A binder for this site on the DUF5615 domain-containing protein from the Terrabacteria group has two kinds of chemistry to satisfy at once. Exposed methionine, leucine and phenylalanine side chains offer nonpolar surface, but they lie among carboxylates and backbone groups that are costly to cover without a polar partner. The binder here is a nanobody, with residues numbered sequentially along each chain rather than by an antibody scheme. Every structure and effect described is a prediction, and none rests on a binding measurement.

The target sequence is: MSRPLLLDEMLSQRIAGQLGERGHDVRCVVTESTLLALPDDQLLAEATRHGRALVTLNIKDFARLDTQYRADGRSHAGIVFVSTKAFPQDSRFVGAVVGALDKLLHEPDRLGPDLVLFLQR

The starting nanobody is: QLQLVESGGGLVQAGGSLRLSCTASGSPATMGWFRQGPGKEREFVAYINLIKGRTYYADSVKGRFTISRDNAKNTLYLQMNSLKSEDTAVYYCAADIFPISDYADVWGKGTRVTVSS

Here is the predicted structure of the unmutated complex.
């Protein structure tokens, strides 16, 4: 019953796999060549069409898209930012992100349409 | 079977520059560079999506390193400028990359870069 996710190309399919083992519906861009080719605006639109919150390290570009959506009266299914300050790019990254996303997905009011948040450890 | 061959490593003084090359025998969708310094875990350095041209860099190298490719030669480059002693490492070319998890399907053998002060 957790919100389905789409992981952008910077996030490993190992994250999707481990979350799937915990009962979450998670797709990832890196294993789907059609999604790997999409520009950011089309990727957000694709995630939105399937009710998926987008998880990304590309904070600047997707924050700009969120601002555009709000200005245009458009809706998305949610955006989760992963900061390298909170999640350093080391061997613990996958485990830390899996744990944080699993916790977030058990908090039903934190993630949903038009909600934007930074993932916390 | 995809093969990756790196070249361009060597000894350089701090502040100097090097360009690493990686020749691929096929056409992977994503490529990049990882490195492993003395006594350290392997870490992500740079990534390129060869379909749409998206690049991404580790925070430690951003603004100093540039990943690029020569489409005609199927060759990936890493231009390393303003080198620091902490950049000393074996640099690995990789393909079919999942950049933040230090995972890739195909790895080169590596090329050593030593930055002296």

In the starting model, binder Y47, N49, K52 and R54 surround target E9, while binder Y47, Y56, P99 and I100 gather around target M10. Binder I51 rests against target L36 and A37, and binder F98 covers target S12, Q13 and V30. Each round makes substitutions in the parent, meaning the best nanobody so far, and is judged against it.

Round 1, A29Y/T30S/I100N, is predicted to be strongly deleterious. Binder A29 and T30 only graze target L36, whereas I100 sits among target M10, L57, Q89 and F93. The variant cannot be placed reliably. An amide in that largely nonpolar patch is a plausible cause, though the substitutions are not separated.

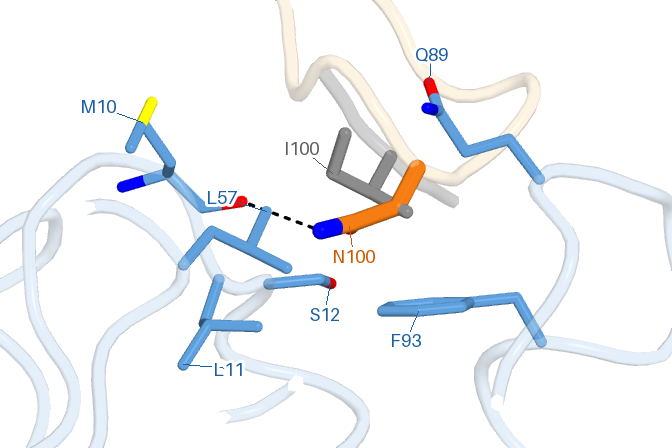
I100N is shown with the old side chain in gray, the new one in orange, and target residues including M10, L57, Q89 and F93 in blue. The close-ups each come from a single predicted structure, whose polar contacts are dashed; the text counts only contacts that most of the models share.

With N49L/R54H/F98I in round 2, predicted binding is much weaker. In the parent, N49 hydrogen-bonds to target E9 and the L36 backbone, and R54 pairs with target E9 and D40. No dependable pose emerges, but leucine cannot make those hydrogen bonds, and a mostly neutral histidine is a poor stand-in for arginine.

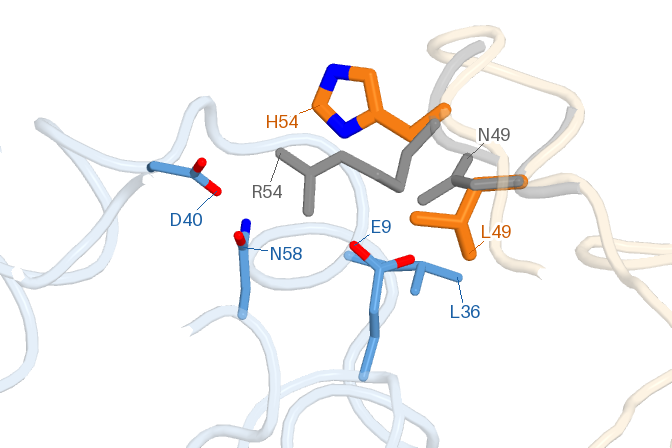
R54H and N49L are overlaid on the parent's pose, near target E9, L36 and D40.

Round 3, I97P/F98Q/S101D, is computed to be highly favorable and becomes the parent. Like the phenylalanine, Q98 lies against target S12 and V30, but it adds a hydrogen bond to the target Q13 backbone. D101 hydrogen-bonds to target S12, which the serine hardly reached. P97 only brushes target V30 and may instead stiffen the binding loop. The gain belongs to the set, and comes despite a lost hydrogen bond between binder E41 and target S91.

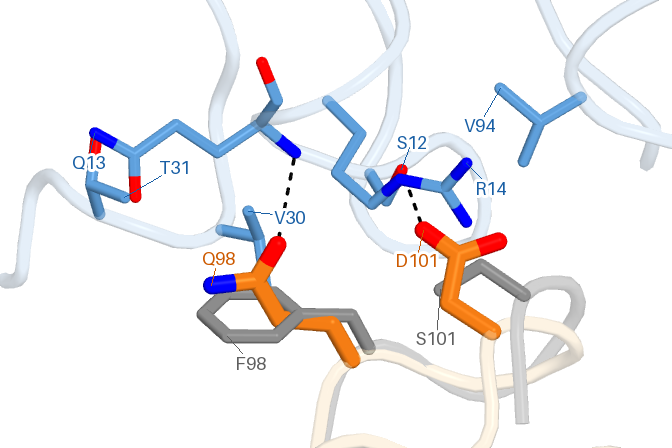
F98Q and S101D appear with target S12, Q13, R14 and V30.

In round 4, R54L/I100M/D101N greatly reduces predicted binding. It removes the charge with which R54 engages target D40 and D61 in this parent, reshapes the side chain facing target M10 and F93, and neutralizes the partner of target S12. With no trustworthy model of the complex, any of these could be responsible.

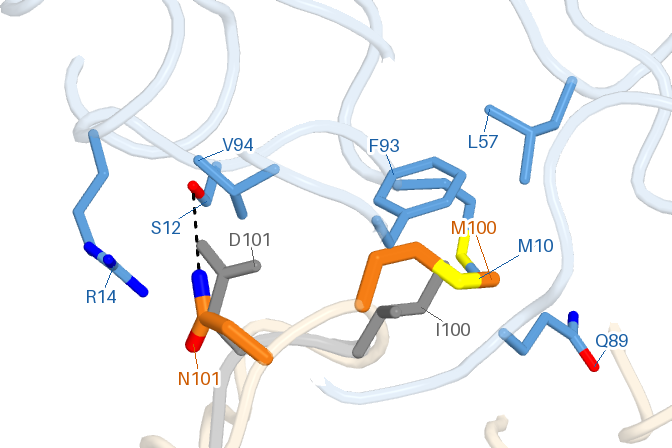
I100M and D101N are drawn beside target M10, S12, R14 and F93.

Round 5, Y56I/Q98H/I100L, is computed to be very unfavorable. Y56 touches target E9, M10 and N58, of which isoleucine retains only M10, and H98 lacks the hydrogen bond to the target Q13 backbone. L100 keeps the neighbors that isoleucine had, so suspicion falls mainly on the other two substitutions.

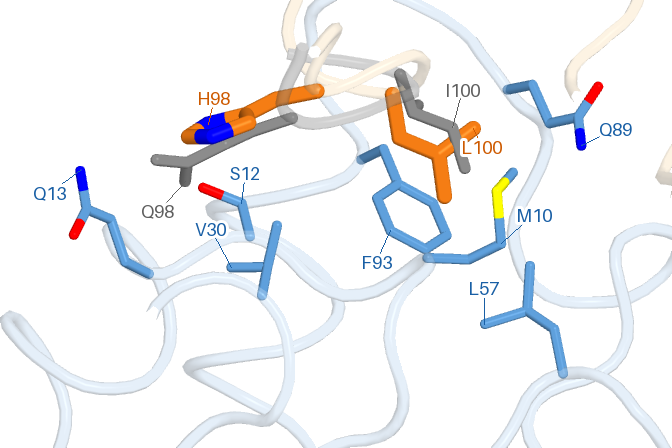
I100L and Q98H are shown with target M10, Q13, V30 and F93.

Y47H/R54K/I100V, in round 6, gives weaker predicted binding. H47 stays against target M10 but loses the tyrosine's hydrogen bond to target E9, and the shorter V100 meets target Q89 and F93 without reaching M10. K54 preserves the salt bridges to target D40 and D61.

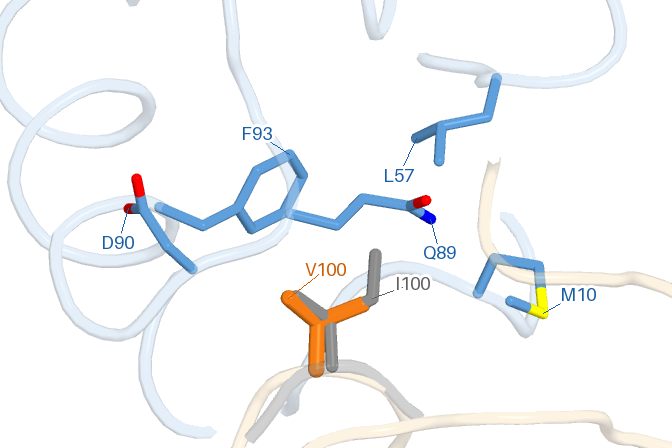
I100V is seen among target M10, L57, Q89 and F93.

Round 7, Y47M/R54K/I100L, is predicted to be about neutral, and the parent stays. M47 scarcely reaches target E9 and binder N49 loses its bond to that carboxylate, but binder Y56 gains one, perhaps in compensation. K54 still pairs with target D40, and L100 spans target M10, Q89 and F93. The contrast with round 6 suggests that reach at binder position 100 matters, although position 47 also differs.

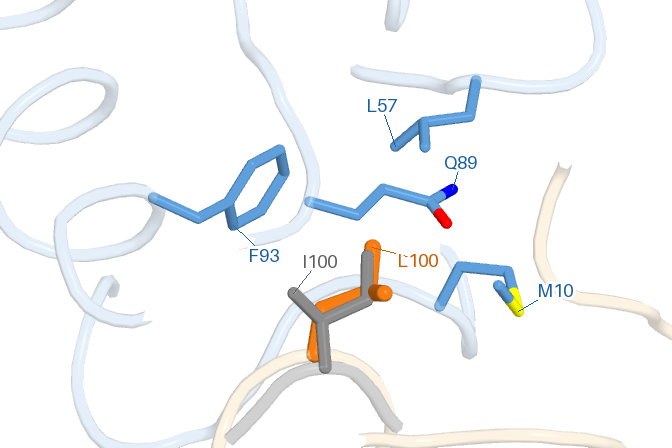
I100L is drawn with target M10, L57, Q89 and F93.

Round 8 makes K52L alone, and predicted binding is improved. The lysine formed a salt bridge with target E9 and a hydrogen bond to the target L38 backbone; leucine instead lies against target A37 and P39. Binder R54 meanwhile trades target D61 for E9, and binder E41 regains target S91. The lysine's charge is probably dispensable because arginine can serve the carboxylate, freeing this position to cover nonpolar surface. This variant is the new parent.

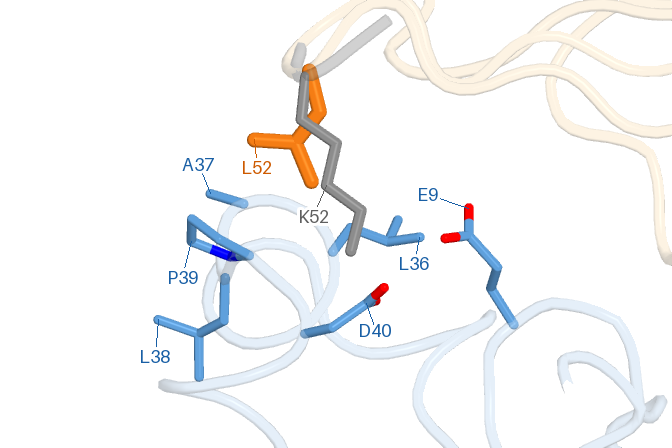
K52L appears beside target E9, A37, L38 and P39.

Round 9, A29Y/L52K/Q98F, is predicted to be highly deleterious. Y29 gains contact with target S33 and L36, and K52 pairs with target E9 and D40 while binder R54 lets go of E9. F98 gives up target V30 and the bond to the Q13 backbone. Both reversions undo parts of earlier gains, which may explain the loss without implicating the tyrosine.

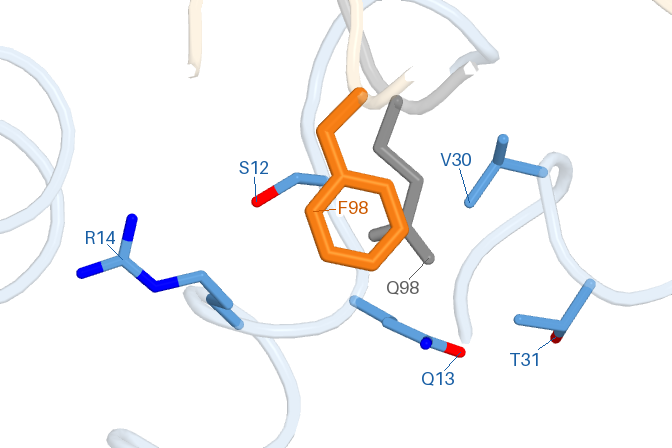
Q98F is shown near target S12, Q13 and V30.

After L52K/Q98K/D101S in round 10, predicted binding is far weaker. K52 exchanges the leucine's nonpolar contacts for its old polar ones, and K98 touches only target Q13. In this parent D101 both hydrogen-bonds to target S12 and forms a salt bridge with target R14, and serine does neither. Making the loop more positive near that arginine plausibly adds to the cost.

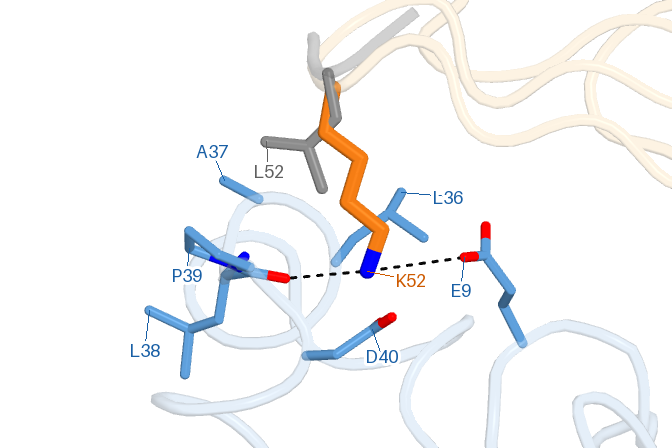
L52K is drawn with target E9, A37, L38 and P39.

Round 11, P99Q, is computed to be strongly unfavorable. The glutamine leaves target M10 and makes hydrogen bonds with target Q13 and V30. Its neighbors shift too, with binder I100 losing target M10 and binder D101 fitting less closely against target S12. Proline seems to hold the loop in a shape that is worth more than the new bonds.

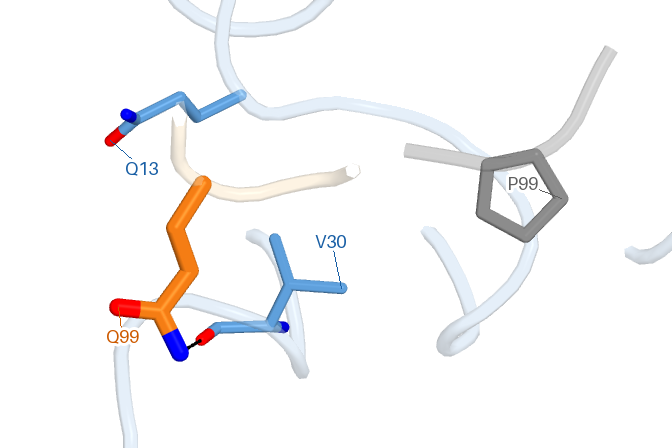
P99Q is shown with target Q13 and V30, the parent overlaid on the variant's pose.

In round 12, T30H/Y47R/N49S sharply reduces predicted binding. The parent's T30 rests on target L36, and its Y47 and N49 both hydrogen-bond to target E9. The variant's placement is uncertain, so all one can say is that offering the carboxylate an arginine does not rescue this combination.

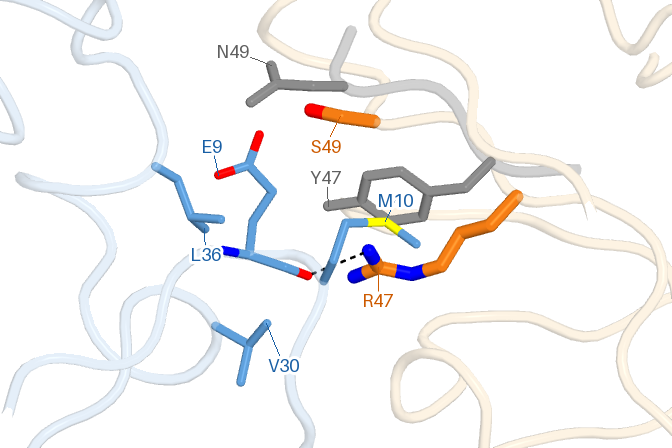
Y47R and N49S appear with target E9, M10 and L36.

Round 13, T30W/I51F/P99L, is predicted to be severely deleterious. Binder T30 and I51 both adjoin target L36, where large aromatic rings may not fit, and the proline against target M10 is gone. No credible pose is available to distinguish crowding from a change in loop shape.

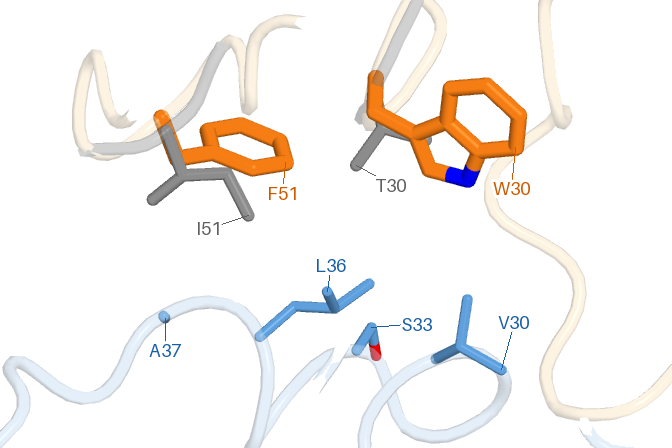
I51F and T30W are superimposed on the parent's pose, near target S33, L36 and A37.

With L52F alone in round 14, predicted binding is much weaker. Phenylalanine keeps target A37 and P39 and adds target L38, so the contacts do not explain the loss. The rigid ring may simply fit this surface less comfortably than leucine.

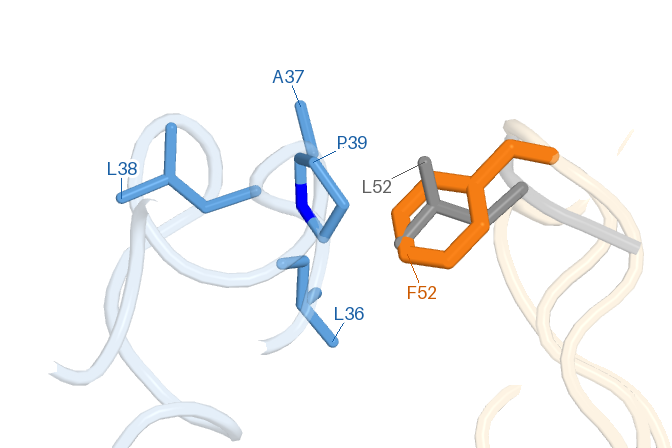
L52F is seen against target A37, L38 and P39.

Round 15, Y56N/Q98T/I100Y, is computed to be highly unfavorable. Y100 keeps the isoleucine's neighbors, reaches target L57 and hydrogen-bonds to target Q89, although binder D59 loses its own bond to that residue. N56 no longer meets target E9, and T98 retains only target S12. The shortened side chains may cost more than the tyrosine adds, or the tyrosine may itself be too bulky.

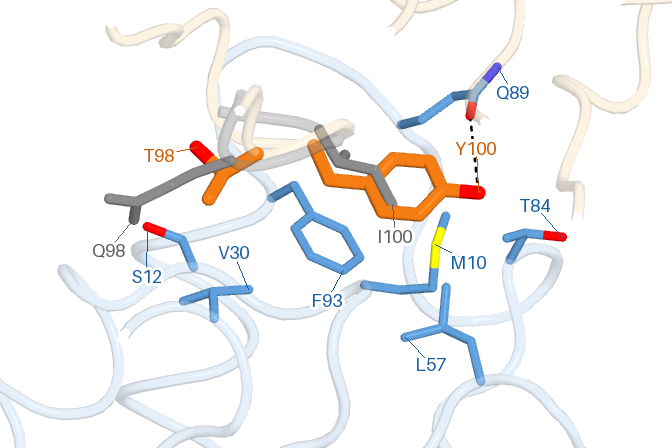
I100Y and Q98T are drawn with target M10, S12, L57, Q89 and F93.

N49L/P99M/D101N, in round 16, leaves predicted binding greatly reduced. It takes away an amide bonded to target E9 and L36, the proline beside target M10 and the charge facing target R14. The complex is too uncertain to apportion the damage.

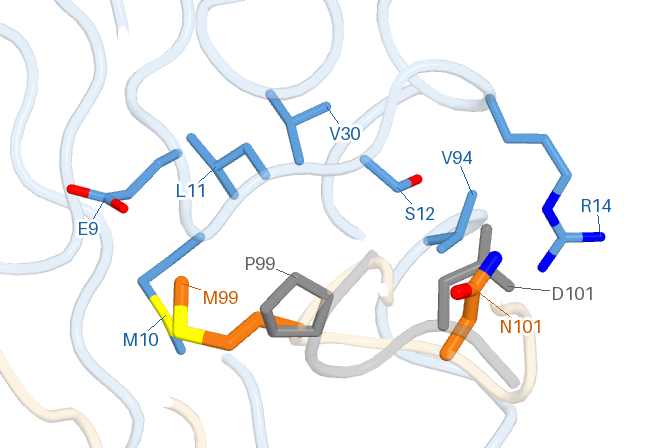
D101N and P99M are overlaid on the parent's pose, with target M10, S12 and R14.

Round 17, I51W/R54Y/I100F, is predicted to be strongly deleterious. Aromatic rings replace the isoleucines at the target's L36 and F93 patches, and tyrosine cannot reproduce the arginine's salt bridges to target E9 and D40. Excess bulk and lost charge are both reasonable suspects, but the variant has no well-defined binding mode to inspect.

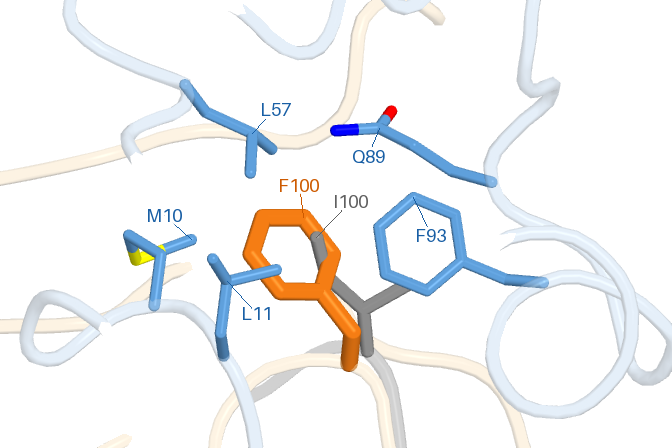
I100F is placed on the parent's pose, among target M10, L57, Q89 and F93.

Round 18, N49H, is computed to be very unfavorable. Histidine keeps the hydrogen bond to the target L36 backbone but not the one to target E9. Binder Y47 also loses its bond to that carboxylate, and binder I51 comes away from target L36, suggesting that the ring disturbs a closely fitted cluster.

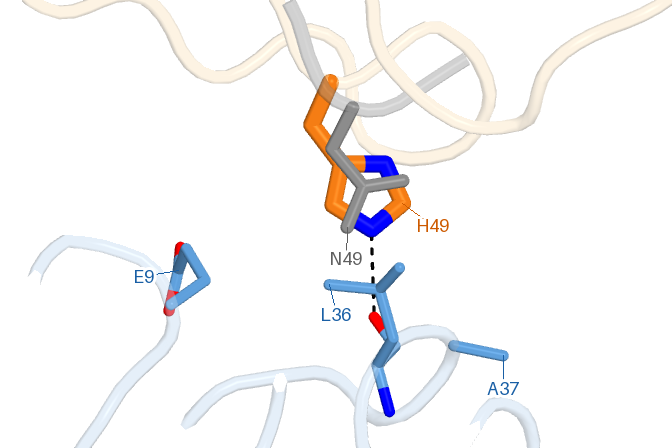
N49H appears with target E9, L36 and A37.

With N49R in round 19, predicted binding is far weaker. Arginine forms salt bridges with target E9 and D40 and hydrogen bonds to the target backbone at L36 and L38. Yet, as with histidine, binder Y47 loses its bond to target E9 and binder I51 loses target L36. The shared losses suggest that asparagine suits this spot because it is small enough to leave its neighbors in place.

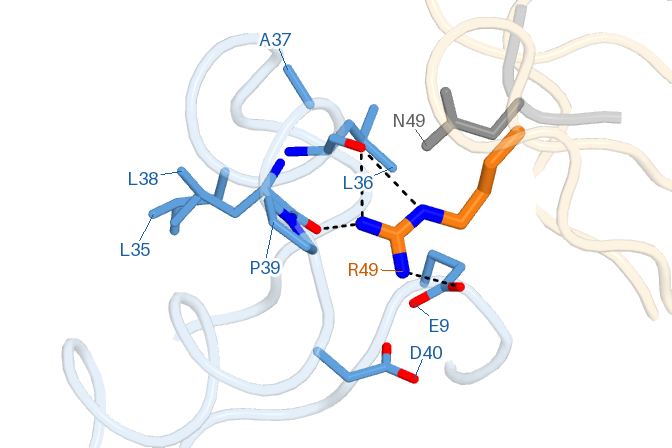
N49R is shown with target E9, L36, L38 and D40.

The best design overall is the parent from round 8, carrying K52L/I97P/F98Q/S101D. Its interface is modelled with confidence, and its predicted binding is much stronger than that of the starting nanobody.

Its sequence is: QLQLVESGGGLVQAGGSLRLSCTASGSPATMGWFRQGPGKEREFVAYINLILGRTYYADSVKGRFTISRDNAKNTLYLQMNSLKSEDTAVYYCAADPQPIDDYADVWGKGTRVTVSS

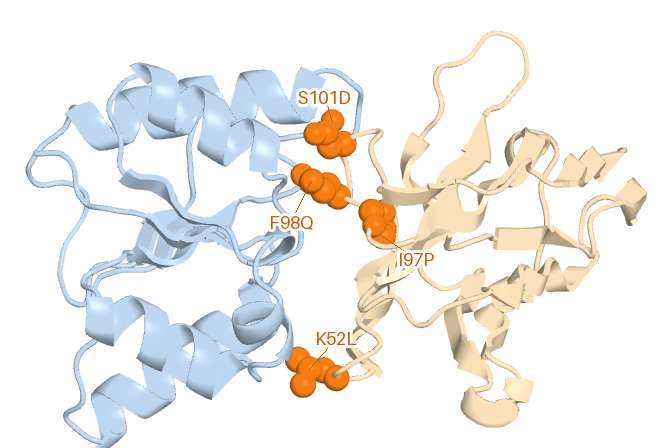
The whole final complex has the target in pale blue and the binder in pale orange, with the K52L/I97P/F98Q/S101D side chains as orange spheres.

The predictions favor a binder that meets target E9 with a compact polar cluster: asparagine at position 49, supported by Y47 and Y56, with a positive charge at 54 that also reaches target D40. Methionine at 47 and lysine at 54 are tolerated in one combination. Beside this cluster, the target stretch from L36 to P39 is best served by aliphatic side chains, binder I51 and L52, with leucine preferred to both lysine and phenylalanine at 52.

Over target M10 and F93, the models favor proline at binder position 99 and isoleucine, or possibly leucine, at 100. Binder P97, Q98 and D101 are favored as a set, with the glutamine bonding to the target Q13 backbone and the aspartate engaging target S12 and R14. The predictions argue against enlarging binder position 49, replacing P99 or putting phenylalanine at 52, and less directly against removing the charges at 54 and 101. Extra contacts from a larger side chain tend not to pay here when its neighbors lose theirs.